Point mutations in an antibody Fv modelled against a TonB-dependent receptor

The target is a TonB-dependent receptor from Rhodanobacteraceae, possibly a single domain of it.

Target sequence: MSNVSGKTSNGFTYEADYQPASAGRINWTATFRHKGDYAGMRHGCVHGMLGIPAEAVDEAVKVDIESTWTDAA

Starting Fv, numbered sequentially along each chain rather than by an antibody scheme: VH: QVQLLQSGAELVRPGASVTLSCKASGYTFTSGYVHWVKQTPVRGLDWIGAFDPRTGEEASNQKVKGRAILTADKSSSTAYMELRSLTSEDSAVYYCTRVSLSFALDVWGTGTTVTVSS VL: DVLMTQTPLSLPVSLGGQASISCRSSQSLLQSSGNNLLEWYLQKPGQSPKLLIYKASNRASGVPDRFSGSGSGTDFTLKISRVETEDLGVYYCFQLYDAPATFGGGTKLEIK

Here is the predicted structure of the unmutated complex.
């Protein structure tokens, strides 16, 4: 279980956990907050992980997480 | 300069096993998956599987399930593929290749020809 | 498994002409991030495959701009303008979106 955190372009913060890759996919779960208040959760799956270098895994997961969060701040 | 140097040609009998090697140089061996690809004139390129030297994760094509074993030795920066229970269908050229920072298979080995004959 | 259907099987072209190769996948190769995980490779006679295009439309280092990739989802195209003799060989599309990774059946580019 690995952890990433970040900020969306529309002002939300998130903390997420993701599992080791299996069959070229990484499953993740993220909790979103706005100004410290709970805003929601998402879970998803990043495809193509057999083609991602190790140093880029965290960023690839973060990009996928952020792409799923479309709520307005 | 990034290179993948593959072991030499193999002539083997049906039912035997063979181990192919792929020695990496010029990059951090644990930076990404090493992939193995089979080539025949009839079928073209067929993906066999991939192995992550950093984590030990292996993914294999169902077509070779249980017969192809992918491993690596980090101290020698060498990836290995063992093929078991060989048949004439396994006669092919086998390539190793690596994942690049561009998220693609950008460097390929020279290939190892395996000939299975009685 | 993601089936990759590549056409044509053989493509004769005049020197200086244009070639167009189609690749269709049985499932979408589009990540939620917006990237299409589709690659093109060229294998010249007697050589290992070489990467031409990644993420459907990005040229690999050292690949001339007369090679261009396009498409999204399930339908992809490789175009080669001003074909030269060093472009001869077999072109393959490839997906690594899901395991098992799969190649198209190949397109042999020939000079008329």
């Amino acid at each position: 279980m690995s952890n990433v955190s970040g900020k969306t372009s529309n002002g939300f913060t998130y903390e997420a956990d993701y599992q080791p890759a299996s069959a070229g996919r990484i499953n993740w779960t993220a909790t979103f907050r706005h100004k410290g208040d709970y805003a929601g959760m998402r879970h998803g799956c990043v495809h193509g992980m057999l083609g991602i270098p190790a140093e880029a895994v965290d960023e690839a997961v973060k990009v996928d997480i952020e792409s799923t969060w479309t709520d307005a701040a | 300069q990034v290179q993948l140097l593959q072991s030499g040609a193999e002539l083997v009998r049906p039912g035997a096993s063979v181990t192919l090697s792929c020695k990496a140089s010029g990059y951090t061996f644990t930076s990404g998956y090493v992939h193995w690809v089979k080539q025949t004139p009839v079928r073209g390129l067929d993906w066999i599987g991939a192995f992550d030297p950093r984590t030990g994760e292996e993914a294999s094509n169902q077509k070779v399930k249980g017969r192809a074993i992918l491993t690596a030795d980090k101290s020698s920066s060498t990836a290995y593929m063992e093929l078991r229970s060989l048949t004439s269908e396994d006669s092919a050229v086998y390539y190793c290749t690596r994942v690049s920072l561009s998220f693609a298979l950008d460097v390929w080995g020279t290939g190892t020809t395996v000939t299975v004959s009685s | 498994d993601v089936l990759m259907t590549q056409t044509p099987l053989s493509l004769p072209v005049s020197l200086g002409g244009q070639a167009s190769i189609s690749c269709r996948s049985s499932q979408s190769l589009l990540q939620s991030s917006g990237n299409n995980l589709l690659e093109w490779y060229l294998q010249k006679p007697g050589q290992s495959p070489k990467l031409l295009i990644y993420k459907a439309s990005n040229r690999a280092s050292g690949v001339p701009d007369r090679f261009s990739g396009s498409g999204s989802g399930t339908d992809f195209t490789l175009k080669i303008s001003r074909v030269e003799t060093e472009d001869l060989g077999v072109y393959y599309c490839f997906q690594l979106y899901d395991a098992p990774a799969t190649f198209g059946g190949g397109t042999k580019l020939e000079i008329k």

Every structure and binding outcome here comes from computation, not from experiment.

1. Light A99W replaces a CDR-L3 alanine that rests against Ala23 in a target loop. The mutation is predicted to compromise affinity for the target severely. The complex can no longer be modelled with confidence, so no new contacts can be assigned. An indole ring is probably too large for a space that suits a methyl group. The starting design remains the running best.

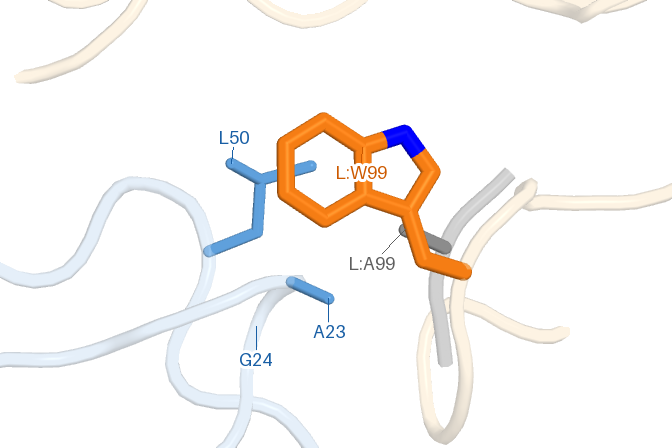
Light A99W near target Ala23, Gly24 and Leu50, with the old side chain gray, the new one orange and target residues blue. Each close-up shows one of several predicted models, with close polar atoms joined by dashes; the text goes by what most predictions agree on, which may be fewer bonds.

2. Heavy Y33F removes the hydroxyl from a CDR-H1 tyrosine lying against target Leu50. Once it is introduced, the predicted interaction weakens. The ring keeps Leu50 and reaches target Gly51, but hydrogen bonds from heavy Ser31 and His35 to the backbone of target Ala54 and Leu50, respectively, disappear. The hydroxyl may help seat the ring in a way that preserves these bonds. Tyr33 stays.

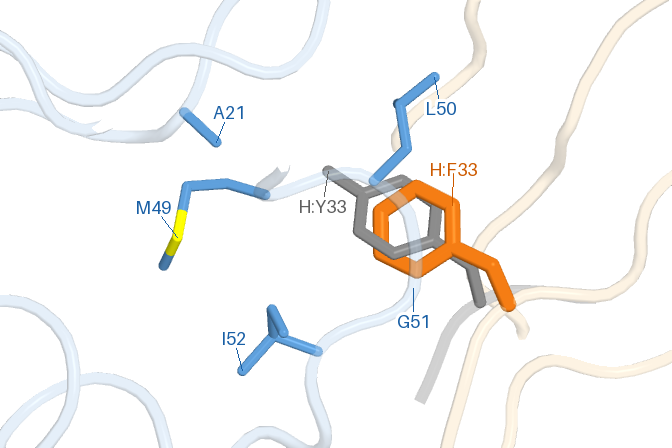
Heavy Y33F with target Ala21 and the stretch from Met49 to Ile52.

3. Heavy R54Y alters a CDR-H2 arginine that touches Ala54 in a target helix. The variant is predicted to bind worse than the running best and is set aside. Tyrosine still meets that alanine, but CDR-H3 shifts its contacts: heavy Val99 loses target Pro53, while heavy Phe103 exchanges target Ala56 for Gly51. A rigid, neutral ring may suit this site less than a flexible, positive side chain.

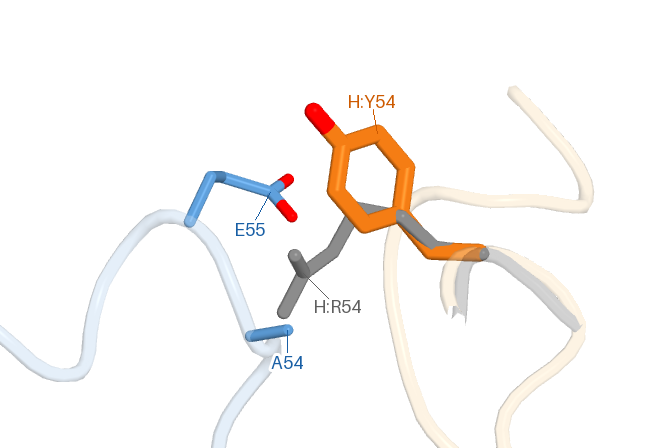
Heavy R54Y beside target Ala54 and Glu55, with the old binder superposed on the new pose.

4. Light S33D places a negative charge in CDR-L1, where serine only grazes the helical target residues Val63, Asp64 and Ser67. The mutation is expected to spare affinity without improving it. Aspartate makes only marginal contact with Val63, suggesting a position too peripheral to matter much. The running best is unchanged.

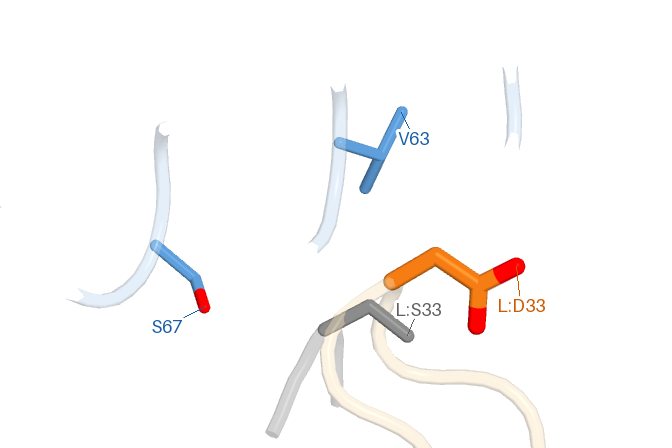
Light S33D near target Val63 and Ser67.

5. Heavy S31Y enlarges a CDR-H1 residue whose backbone hydrogen-bonds to that of target Ala54. With tyrosine in place, the modelled interaction persists essentially unaltered. The bond survives, as befits one that needs no side chain. The ring gains target Pro53 and Glu55, but heavy Leu101 loses Pro53, so the changes may cancel. The mutation is not kept.

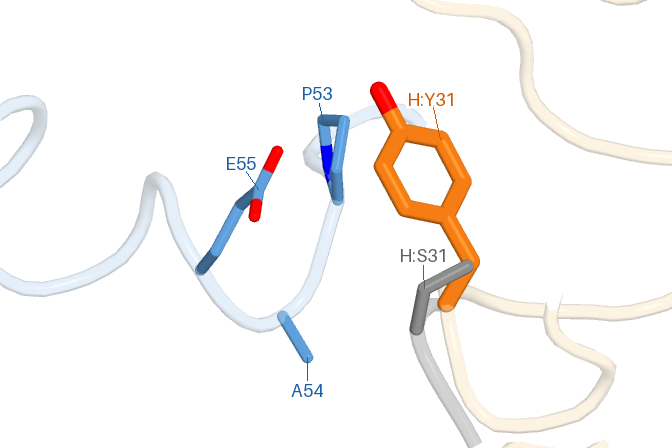
Heavy S31Y with target Pro53, Ala54 and Glu55.

6. Heavy G32L adds a side chain to a CDR-H1 glycine that lies just within reach of target Pro53 and Ala54. This variant is predicted to bind worse and is dropped. Leucine merely brushes Pro53, the hydrogen bonds of heavy Ser31 and His35 are lost, and heavy Arg54 leaves target Ala54. Glycine's small size or backbone freedom probably lets CDR-H1 fit closely.

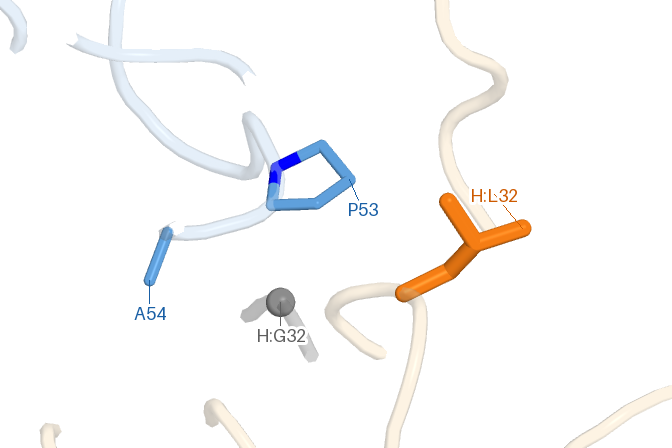
Heavy G32L next to target Pro53 and Ala54.

7. Heavy R54K exchanges the arginine touching target Ala54 for another long, positive residue. The mutation leaves computed affinity about where it was, and arginine is retained. Lysine scarcely reaches the alanine, so that contact seems dispensable. Taken with R54Y, this suggests that charge or flexibility matters more here than direct packing.

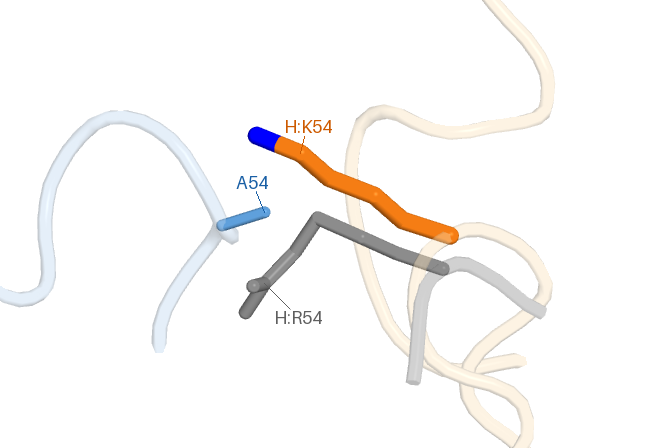
Heavy R54K beside target Ala54.

8. Light S32R replaces a CDR-L1 serine that hydrogen-bonds to target Asp64. Once arginine is introduced, the predicted interaction strengthens. The new side chain forms a salt bridge with Asp64 and lies along the helix against that residue, Ser67 and Thr68. The gain likely comes from pairing opposite charges while covering surface beyond the reach of serine. This variant becomes the running best, and subsequent mutations are made on it.

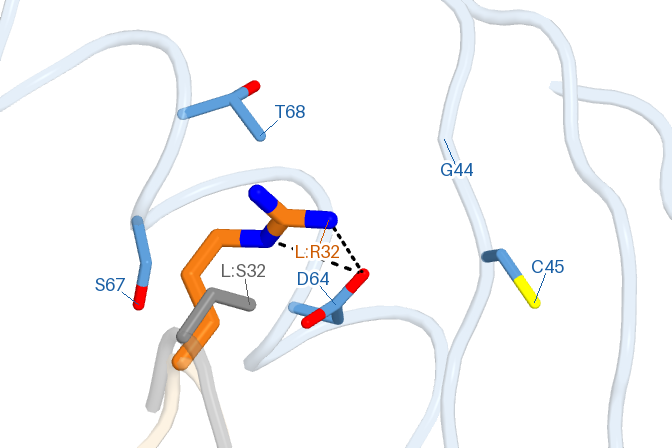
Light S32R with target Gly44, Cys45, Asp64, Ser67 and Thr68.

9. Light Y97G strips the side chain from a CDR-L3 tyrosine that leans on target His47 and shares a backbone hydrogen bond with target Gly48. The variant is expected to bind worse than the running best. The backbone bond remains, but the ring contact is gone, light Asp98 loses its hydrogen bond to His47, and light Ala99 leaves target Ala23. Tyrosine appears both to cover the histidine and to steady its own loop, and it stays.

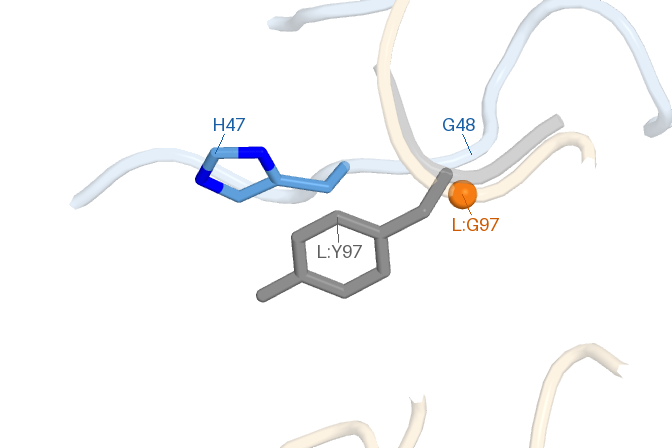
Light Y97G at target His47 and Gly48.

10. Heavy F103Y adds a hydroxyl to a CDR-H3 ring that contacts target Ile52, Pro53 and Ala56. The mutation is predicted to have little effect on affinity and is not carried forward. Of these partners tyrosine keeps only Ile52, and heavy Glu57 loses a contact with target Ala21. An aromatic ring against Ile52 may be most of what this position needs.

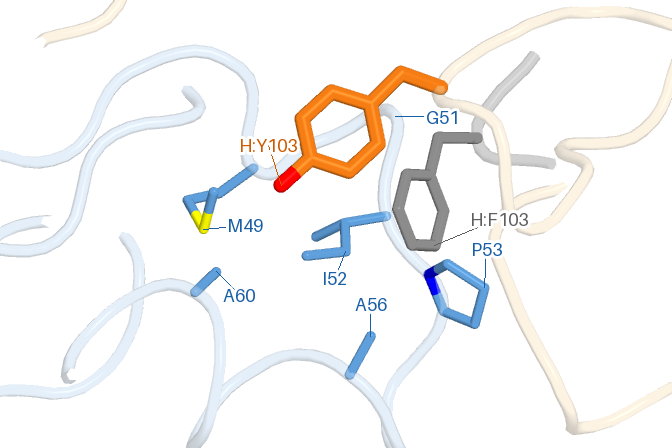
Heavy F103Y among target residues including Ile52, Pro53 and Ala56.

11. Heavy V99W puts a large aromatic residue in CDR-H3, where valine sits against target Gly51 and Ile52. With this change, the computed interaction weakens. Tryptophan keeps Gly51 but not Ile52. Heavy His35 loses both its packing and its hydrogen bond with target Leu50, and the heavy Ser31 bond also breaks. The extra bulk probably displaces the target loop, and the variant is discarded.

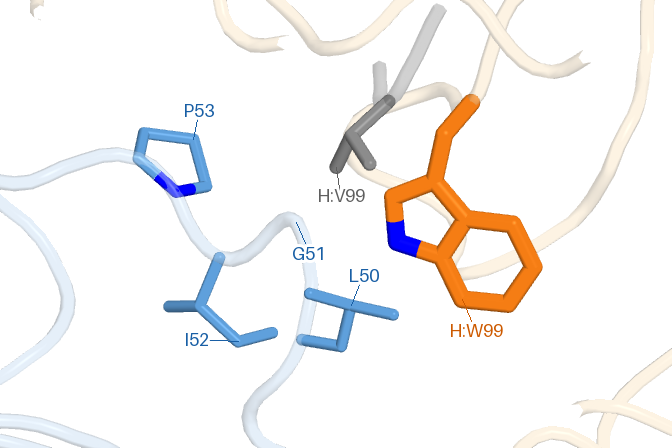
Heavy V99W against the target loop from Leu50 to Pro53.

12. Light S33M offers a longer, hydrophobic side chain where serine sits at the fringe of target Val63 and Ser67. The variant is expected to bind about as well as the running best, which stands. Methionine does settle against Val63, but to no evident benefit. As with aspartate, the position seems tolerant and contributes little.

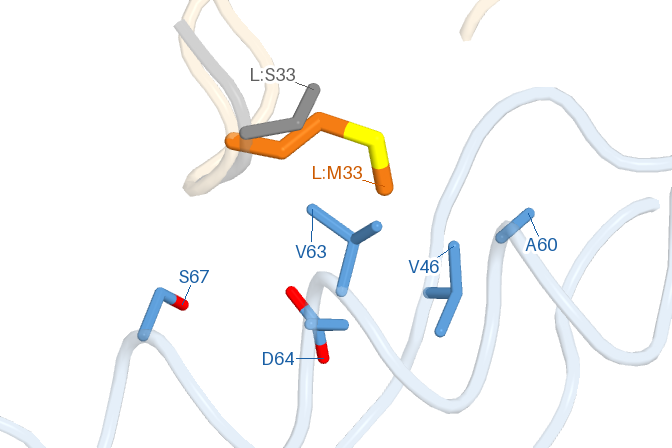
Light S33M near target Val46, Ala60, Val63, Asp64 and Ser67.

13. Heavy Y33F again removes the hydroxyl from the ring on target Leu50, now in the presence of light Arg32. The mutation lowers predicted affinity and is not adopted. Phenylalanine once more touches Leu50 and Gly51 while the hydrogen bonds of heavy Ser31 and His35 vanish. The repetition supports a positioning role for the hydroxyl, although the contacts do not show how it acts.

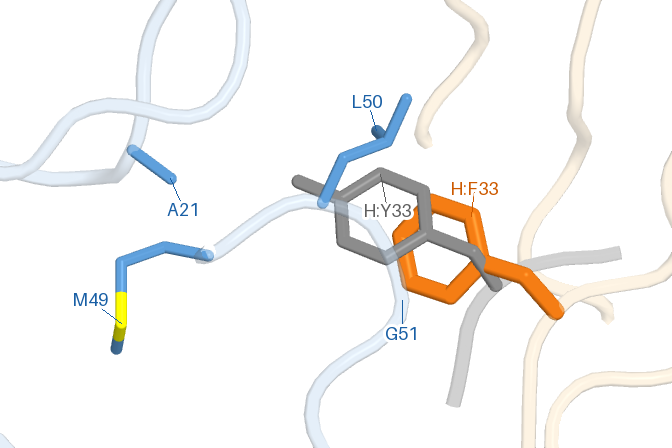
Heavy Y33F with target Ala21, Met49, Leu50 and Gly51.

14. Heavy L101K introduces a charge at a CDR-H3 leucine that rests on target Pro53. Once lysine is present, the modelled interaction remains much the same. The Pro53 contact gives way to a salt bridge with target Glu55. The ion pair may only repay the lost hydrophobic contact and the cost of shedding water, and leucine is kept.

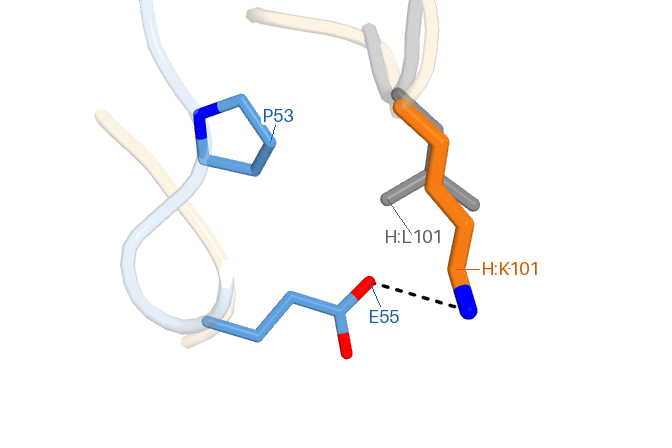
Heavy L101K near target Pro53 and Glu55.

15. Heavy V99I lengthens the valine against target Gly51 and Ile52 by one carbon. The variant is predicted to bind less well, leaving the running best in place. Like tryptophan, isoleucine keeps Gly51, loses Ile52 and is accompanied by loss of the heavy Ser31 and His35 hydrogen bonds. Even this modest enlargement seems to exceed the available room.

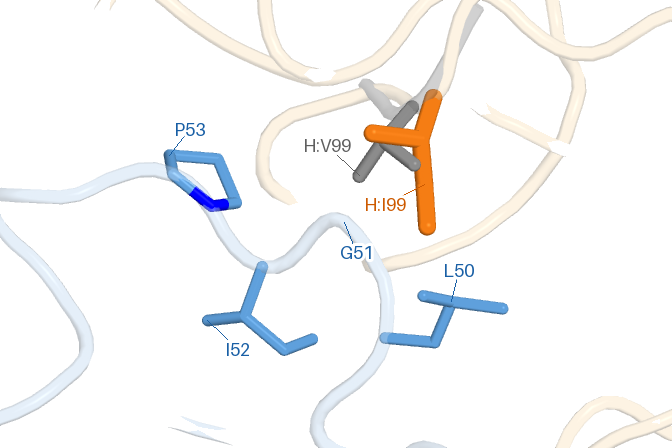
Heavy V99I with target Leu50, Gly51, Ile52 and Pro53.

16. Heavy V99P replaces the same valine, on target Gly51 and Ile52, with a residue whose side chain closes onto its backbone. The mutation is predicted to boost affinity, and the variant becomes the running best. Proline keeps both partners. Heavy Phe103 gains a contact with target Gly48 and a backbone hydrogen bond with Gly51, and heavy Glu57 hydrogen-bonds to the backbone of target Ala23. Heavy Leu101 and Phe103 release target Pro53, and heavy Arg54 leaves target Ala54. Proline probably shapes CDR-H3 to fit the target loop without the crowding inferred for larger residues.

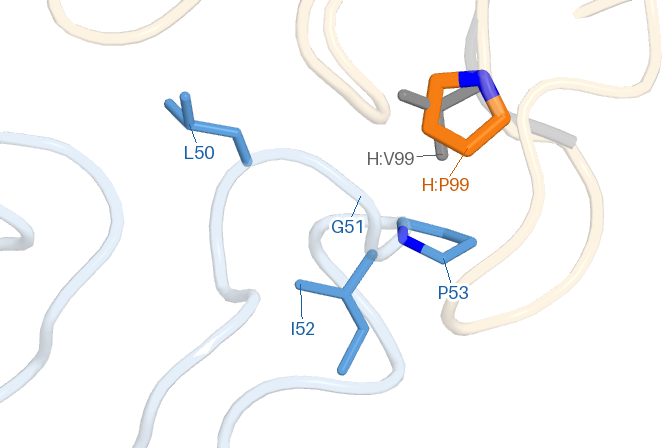
Heavy V99P beside target residues Leu50 to Pro53.

The best design overall carries light S32R + heavy V99P. Its interface is modelled with confidence, and it is predicted to bind far better than the starting design.

Final sequence: VH: QVQLLQSGAELVRPGASVTLSCKASGYTFTSGYVHWVKQTPVRGLDWIGAFDPRTGEEASNQKVKGRAILTADKSSSTAYMELRSLTSEDSAVYYCTRPSLSFALDVWGTGTTVTVSS VL: DVLMTQTPLSLPVSLGGQASISCRSSQSLLQRSGNNLLEWYLQKPGQSPKLLIYKASNRASGVPDRFSGSGSGTDFTLKISRVETEDLGVYYCFQLYDAPATFGGGTKLEIK

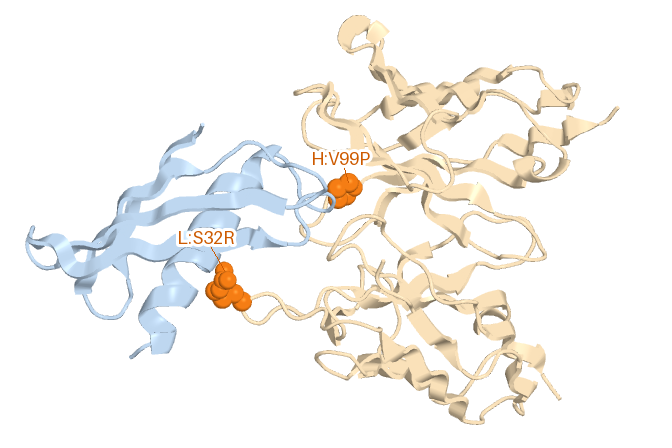
The whole final complex, with the target pale blue, the binder pale orange and the side chains that differ from the start as orange spheres.

The predictions favor a binder that fits closely around the target stretch from His47 to Ala54. Target Leu50 is central, surrounded by heavy Tyr33, His35, Trp47 and Ala59 and light Leu96. Tyrosine is preferred to phenylalanine at heavy 33, and the hydrogen bonds from heavy His35 and Ser31 to the target backbone are worth preserving, since their loss repeatedly accompanies weaker predicted binding. Target Gly51 and Ile52 are best met by a compact proline at heavy 99 and an aromatic ring at heavy 103.

On the light chain, the models favor the Tyr97 ring against target His47, supported by a hydrogen bond from Gln31 to that residue's backbone and by Asp98, which bonds to the histidine and pairs with target Arg25. A long, positive arginine at light 32 suits target Asp64 and the adjoining helix surface.

The predictions disfavor added bulk at light 99, heavy 32 and heavy 99, and tyrosine in place of the flexible, positive residue at heavy 54. New contacts at heavy 31, heavy 101 and light 33 are tolerated but bring no computed gain, so an extra contact or salt bridge is not in itself an improvement.